The target is the type VI secretion system lipoprotein TssJ from Burkholderiaceae.

Target sequence: MFSRLPHDTVTRRDALERIALGLSFLSLTACAGAPNGPKPASLNLKINVSAGVNPDELGRPAPIMVRIYELKSAYTFDNADFFTLQSDSKKALGDDAIAIDEFVLRPGDVANIRRRINAATTAFGVLAGYRELGKSVWRGVYRLPPRPDEAWLRLFAAHTKIKLNVDIGQRAVLVTELD

Starting binder: SRIERYLRRYLSNPEAFKSAGASRHELAIIAVAASQGVRSDPPPKSEEEAREIARRFARENFGLD

A model of the two together, with the target as the first chain:
Amino acid sequence: MFSRLPHDTVTRRDALERIALGLSFLSLTACAGAPNGPKPASLNLKINVSAGVNPDELGRPAPIMVRIYELKSAYTFDNADFFTLQSDSKKALGDDAIAIDEFVLRPGDVANIRRRINAATTAFGVLAGYRELGKSVWRGVYRLPPRPDEAWLRLFAAHTKIKLNVDIGQRAVLVTELD
Amino acid sequence: SRIERYLRRYLSNPEAFKSAGASRHELAIIAVAASQGVRSDPPPKSEEEAREIARRFARENFGLD
């Protein structure tokens, strides 16, 4: 007898599922990865921590671990399990992990990162160690525009900066580009 | 409220919402909030409930109301 997996079919996918799929496409367009011109050469990243961040069971805010990953590819980060990322990022991400900055931030804290972007970098990942992982959006990704092929565009990009904003909400992170 | 109007526009026609003058930051918040409302567990019973969940999410996490 051949081995059988349990069925994966879900038959309750109706109008709400179609809306969810549509919103997912549009969320990706709105939240992450939209090109903003040539690939930038330097980063100015600000982290803003909500005063109500990471509440305990009594609703009291608590400190939170936050990591910023500089990534060759967003794919492995987007598909990695939280505990695997937390315990050993290098084993979880392999060669995709170019640089990692880690902070333990308190409610209301602000942190800044300013540095050059590695030439191989295509994305930045954010990991937040929320205590209630199943109720939290603990991961965010920002994708850089692709490196231009033309030499004059690469020269222009070498002088460009990107400003990223990382919001660490009560139970959700969001990464956006600032205008 | 302003977020309720944004959510109504976004859920009905996300392309029209992008042209309605929302900032890039607001658009990102509304998009993730709408996703959380629609994909909530347990699932919402109606679009109105999805919007209510999304509105609370945006306010509690990012201060948008």

All structures here are computed, and every verdict on binding is a prediction drawn from a modeled interface, not a measurement.

Problem 1. With the starting binder as the baseline, what does P14->M + A34->M, in helices 2 and 3, do?

Solution. The pair is predicted to destabilize the complex severely. Binder P14 only grazes target L26, and binder A34 only grazes target L23. With two methionines, the binder has no reliable placement. Such light contacts do not explain so large a loss.

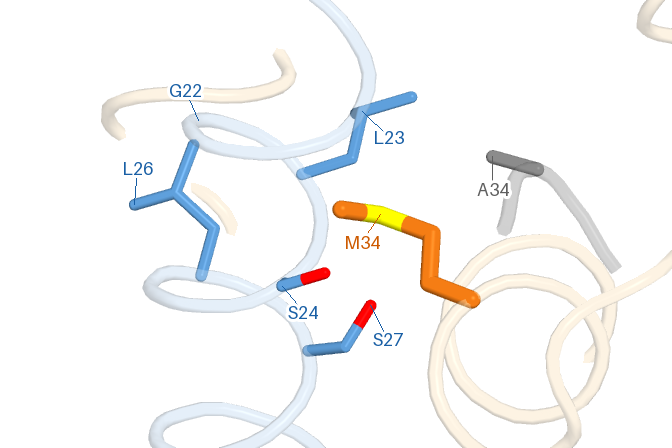
Binder mutation A34->M, with the old side chain gray, the new one orange, and target residues including L23, L26 and S27 blue. Each close-up shows one of several predicted models, with close polar atoms joined by dashes; only those that persist from model to model count as bonds in the text.

Problem 2. How does the starting binder respond to R24->N + N61->A?

Solution. A large destabilization is predicted. Binder R24, in helix 3, forms salt bridges with target E177 and D179, while binder N61, in helix 4, hydrogen-bonds to the backbone of the target's Q170, R171 and A172 loop. The variant's pose is uncertain. Asparagine lacks arginine's charge and alanine has no amide, so either mutation could be responsible.

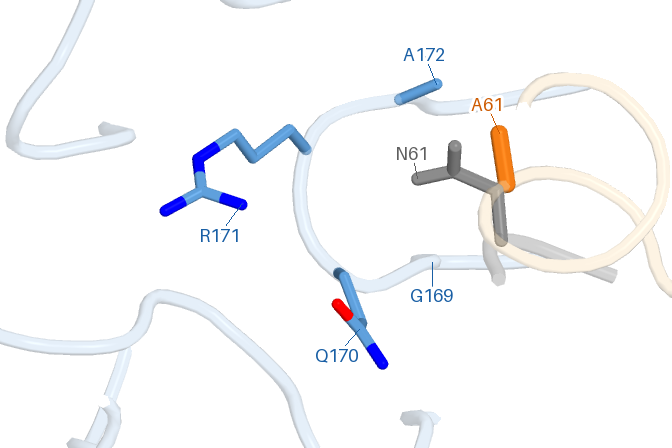
Binder N61->A beside target G169, Q170, R171 and A172.

Problem 3. What follows from E4->D + H25->Y?

Solution. These mutations are predicted to destabilize the complex greatly. Binder E4, in helix 1, has no lasting target contact, whereas H25, in helix 3, hydrogen-bonds to target D167 and rests against T176. No clear binding mode remains. The longer tyrosine may not fit histidine's polar site, though this round does not isolate it.

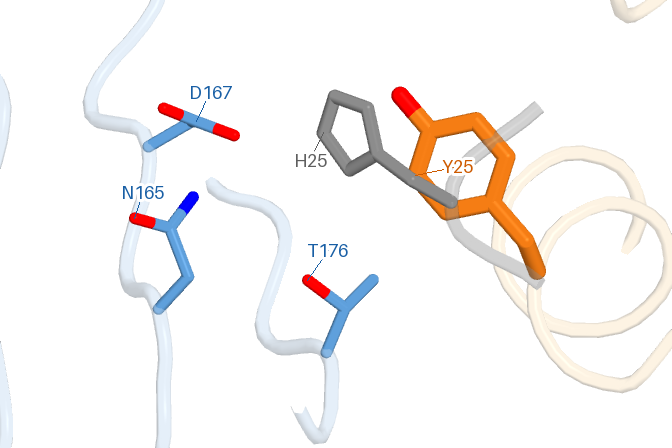
Binder H25->Y with target N165, D167 and T176.

Problem 4. What is the effect of L27->K in helix 3?

Solution. It is predicted to stabilize the complex. Neither leucine nor lysine touches the target consistently, so direct contacts do not explain the gain. The binder does shift, and a charged side chain in place of a greasy one may favor the new arrangement. K27 joins the baseline.

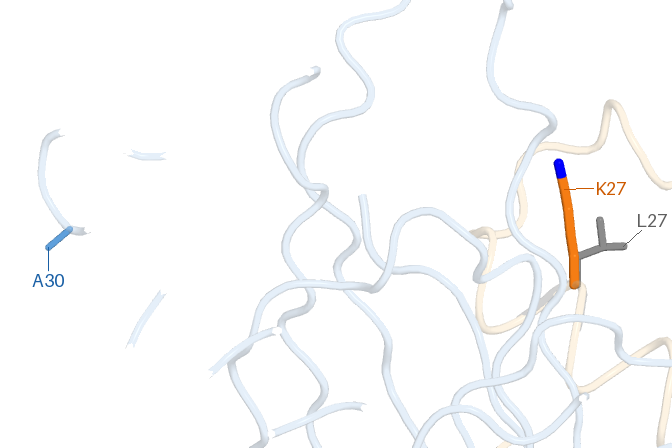
Binder L27->K shown with target A30.

Problem 5. On the baseline carrying K27, how does N61->Y fare?

Solution. Tyrosine is predicted to destabilize the complex sharply. It lies against target R171 and A172, but the hydrogen bonds to the Q170–A172 backbone now come from the binder's main chain instead of asparagine's side chain. The binder moves, and its V32 gains contact with target V137. However, binder H25 and F62 lose target D167, and binder F57 loses target A172. Accommodating the ring seems to pull the surrounding interface out of register.

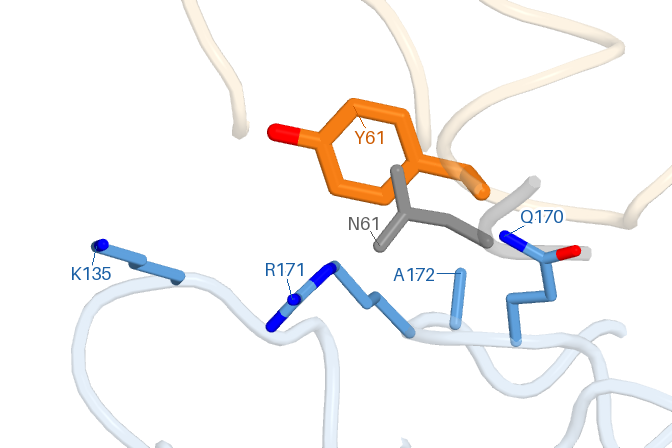
Binder N61->Y with target K135, Q170, R171 and A172.

Problem 6. What happens with A28->G + E60->D, in helices 3 and 4?

Solution. Together they are predicted to stabilize the complex, and both enter the baseline. Binder A28 sits against target L174, while glycine only brushes L174 and T176. Binder position 60 keeps its charge and its main-chain hydrogen bond to target Q170. Smaller side chains might let the helices settle more comfortably, but the contacts show no clear cause, and neither mutation can be credited alone.

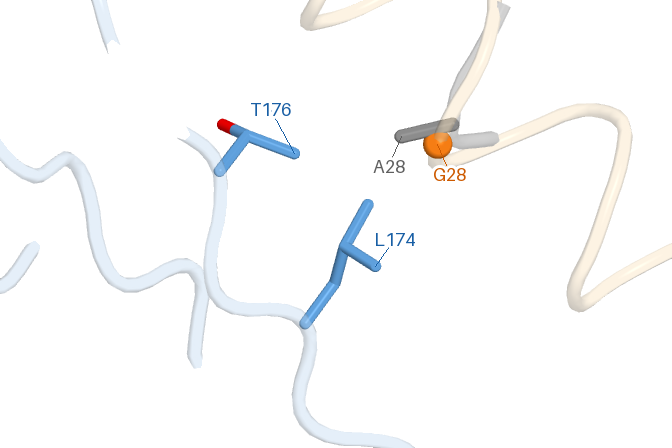
Binder A28->G near target L174 and T176.

Problem 7. With G28 and D60 now in the binder, what does N61->Y do?

Solution. Again, it is predicted to destabilize the complex heavily. Asparagine still bonds to the target's Q170–A172 backbone in this baseline, and the tyrosine variant cannot be placed with confidence. Losses in two backgrounds suggest that this loop suits a compact amide better than a bulky ring.

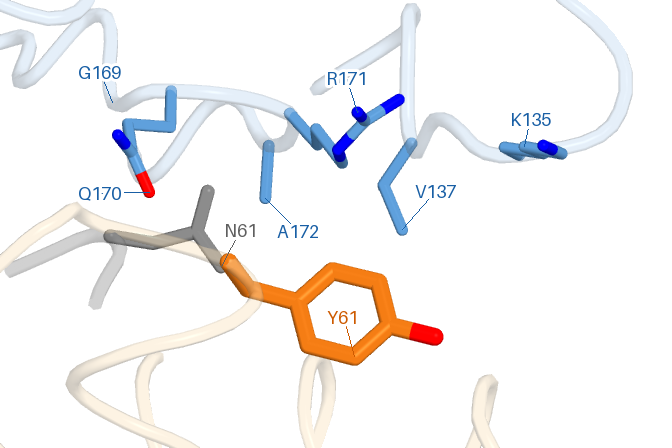
Binder N61->Y alongside target K135, V137 and G169 through A172.

Problem 8. How does H25->S + N61->H compare with the baseline?

Solution. The complex is predicted to be far less stable. At binder position 25, the hydrogen bond to target D167 gives way to contact with T176 and a bond to the E177 backbone. Binder H61 holds the target loop only through a main-chain bond to Q170. As the pose changes, binder I3 reaches target D167 and L174, and binder R24 meets target R143 but loses its salt bridge to D179. Binder Q36 and F57 both leave target V137. The new contacts apparently cannot replace the old ones.

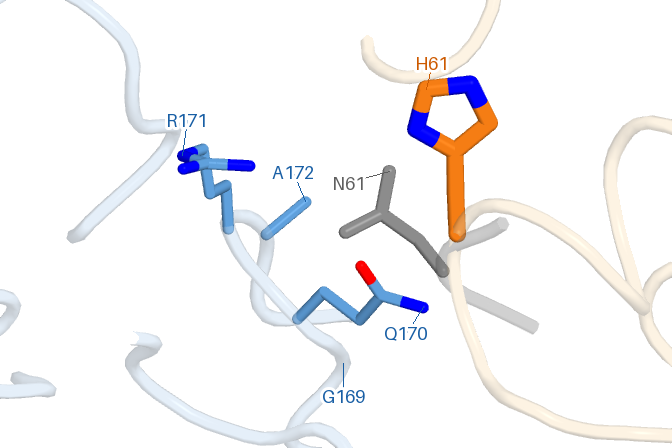
Binder N61->H next to target G169 through A172.

Problem 9. What comes of V32->A + F62->K?

Solution. This combination is predicted to destabilize the complex markedly. Binder V32, in helix 3, just reaches target L174, while F62, in helix 4, lies across target D167, A172, V173 and L174. The variant has no dependable pose. Putting a charge on that largely nonpolar patch is a likely cost, and shortening residue 32 may add to it.

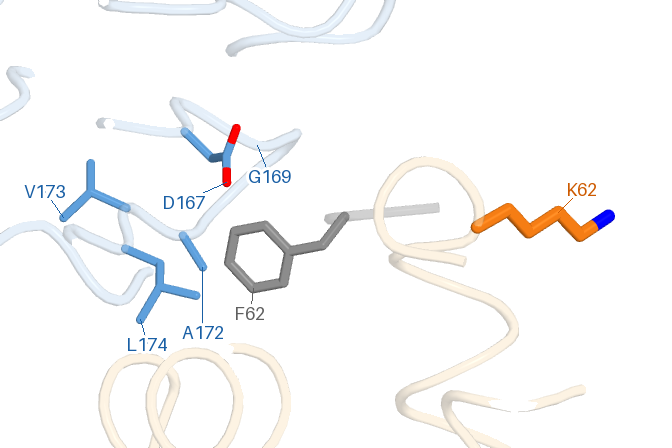
Binder F62->K with target D167, A172, V173 and L174.

Problem 10. Which way does G28->H + D60->A move the prediction?

Solution. The mutations are predicted to destabilize the complex by a wide margin. Binder G28 skims target L174 and T176, and binder D60 bonds to target Q170 through its main chain. After mutation, the docking is unresolved. Since alanine could still make a main-chain bond, crowding by histidine is the likelier cause, though it is not tested separately.

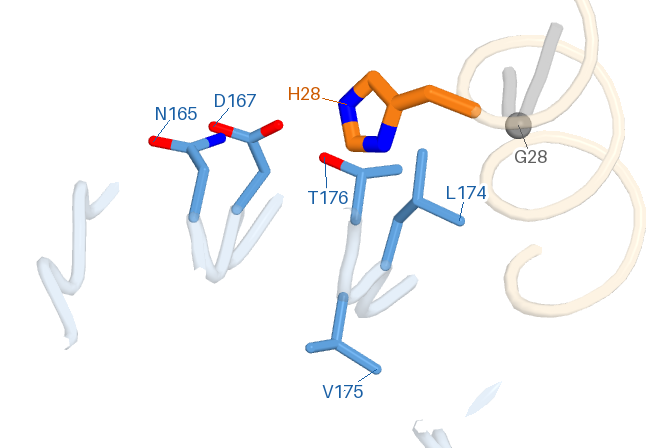
Binder G28->H with target N165, D167, L174 and T176.

Problem 11. What does R24->D + I29->L, both in helix 3, bring?

Solution. Strong destabilization of the complex is predicted, with no trustworthy pose. Binder R24 pairs with target E177 and D179, which would probably repel an aspartate. Binder I29 presses on target L174, and leucine's different branching may also disturb that fit.

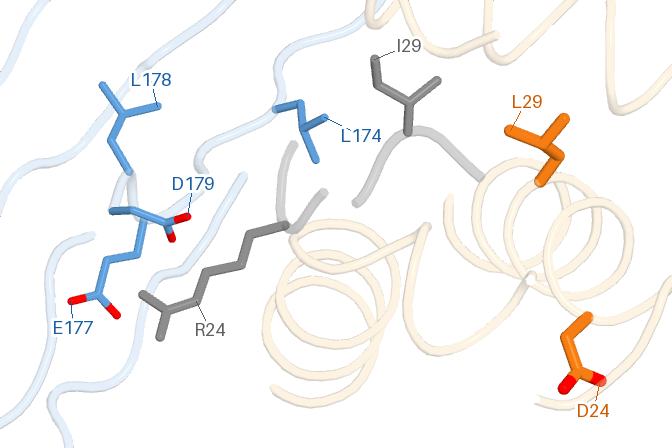
Binder R24->D + I29->L with target L174, E177, L178 and D179.

Problem 12. How about R24->L + N61->D?

Solution. These too are predicted to destabilize the complex greatly, leaving the binder's position undefined. Leucine cannot form arginine's salt bridges to target E177 and D179. Aspartate resembles asparagine in shape, but its side chain cannot donate hydrogen bonds to the target's Q170–A172 backbone. Either loss could account for the result.

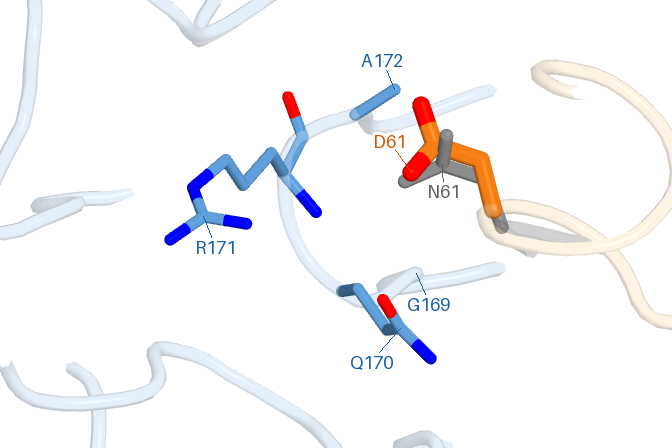
Binder N61->D beside target G169, Q170, R171 and A172.

Problem 13. What does V32->L do on its own?

Solution. Leucine is predicted to stabilize the complex. Valine makes only glancing contact with target L174, whereas leucine nestles against both L174 and V137. Its extra carbon plausibly fills a gap between these nonpolar side chains. L32 is carried into the baseline.

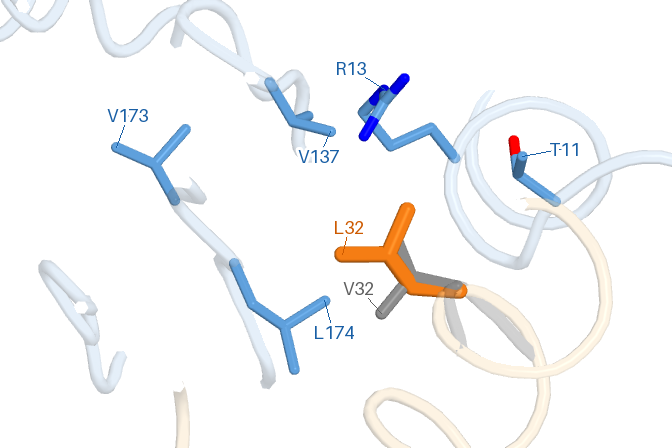
Binder V32->L with target residues including V137, V173 and L174.

Problem 14. On the baseline with L32, what is the effect of F62->L?

Solution. The mutation is predicted to destabilize the complex severely. Phenylalanine spans target D167, A172, V173 and L174, and with leucine no convincing pose emerges. Both are hydrophobic, so the ring's size and flat face probably matter.

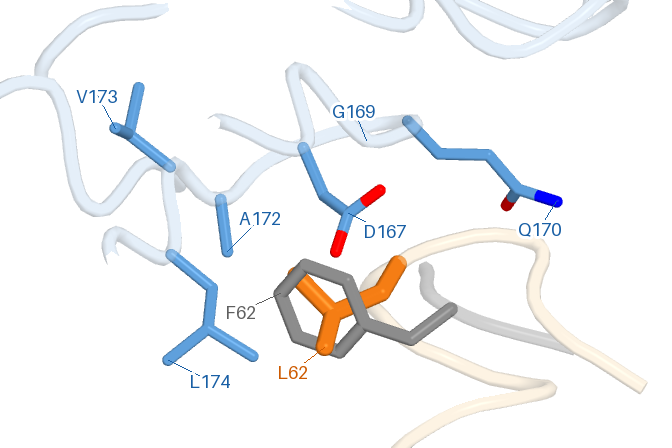
Binder F62->L with target D167, A172, V173 and L174.

Problem 15. And if the mutation is F62->V?

Solution. Valine is likewise predicted to destabilize the complex sharply. The ring's contacts with target D167 and A172–L174 give way to an uncertain placement. A short, branched side chain presumably covers too little of this surface.

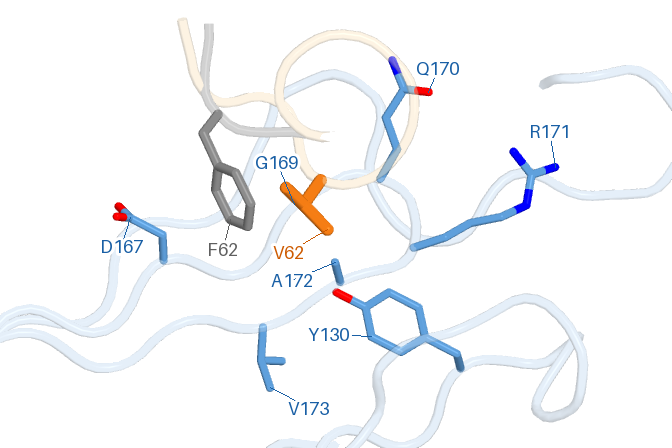
Binder F62->V with target Y130, D167 and G169 through V173.

Problem 16. What results from K18->F + F62->V?

Solution. The prediction is a much less stable complex, with no settled pose. Binder K18, in helix 2, makes no persistent target contact, and F62->V again takes the ring away from target D167 and A172–L174. Round 15 shows that valine alone suffices for a large loss, and a phenylalanine at position 18 does not rescue it.

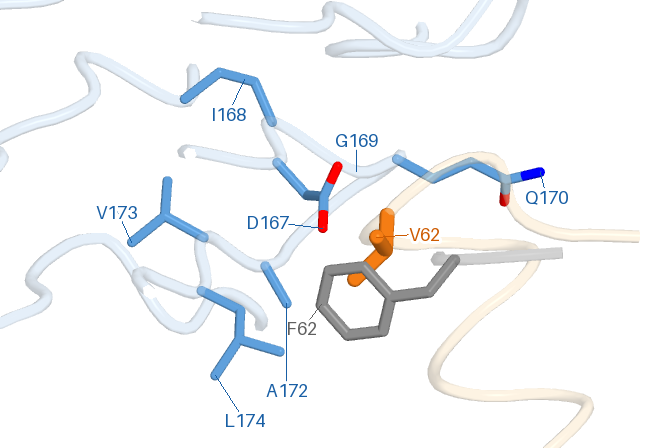
Binder F62->V near target D167, I168, A172 and L174.

Problem 17. How does N61->G affect the baseline?

Solution. Glycine is predicted to destabilize the complex strongly, and the binder cannot be reliably positioned. The side chain that bonds to the target's Q170–A172 backbone and leans on A172 is gone, and glycine may also loosen helix 4. Since both removing and enlarging this side chain are costly, the amide itself appears important.

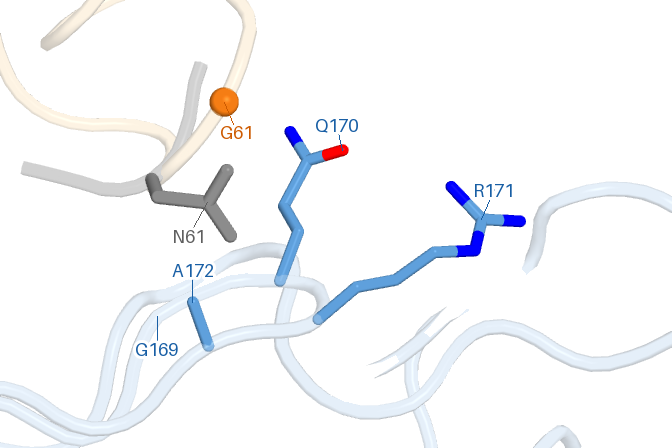
Binder N61->G with target G169, Q170, R171 and A172.

The best design is the baseline from round 13, carrying L27->K + A28->G + V32->L + E60->D. Its complex is predicted to be far more stable than that of the starting binder.

Final binder: SRIERYLRRYLSNPEAFKSAGASRHEKGIIALAASQGVRSDPPPKSEEEAREIARRFARDNFGLD

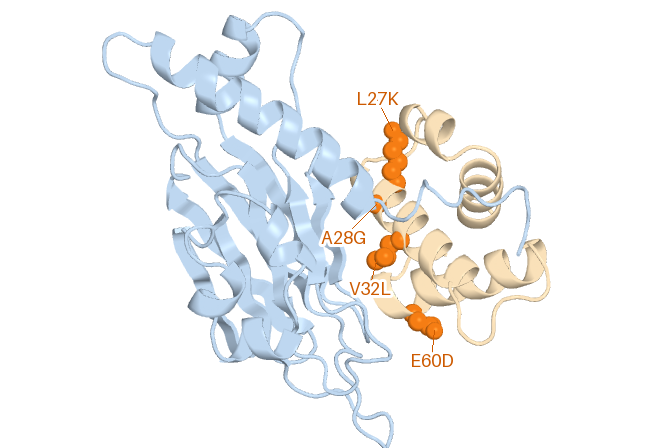
The whole final complex, with the target pale blue, the binder pale orange and the side chains that differ from the start as orange spheres.

The predictions favor a binder whose helices 3 and 4 cover the nonpolar patch at target V137, A172 and L174, with polar anchors around it. The clearest preferences, supported by single mutations, are asparagine at binder position 61, to bond to the target's Q170–A172 backbone, and phenylalanine at 62, to span the adjoining surface. Leucine is favored over valine at binder position 32, where it bridges target V137 and L174. Binder I29, Q36 and F57 complete the packing.

Paired mutations give less certain support for binder R24 opposite target E177 and D179, binder H25 opposite target D167, and a very small residue at binder position 28. G28 is favored together with D60, and K27 helps without a steady contact. The predictions argue against smaller aliphatic or charged residues at 62 and against every replacement tried at 61. More tentatively, they disfavor bulk at 28 and loss of the positive charge at 24.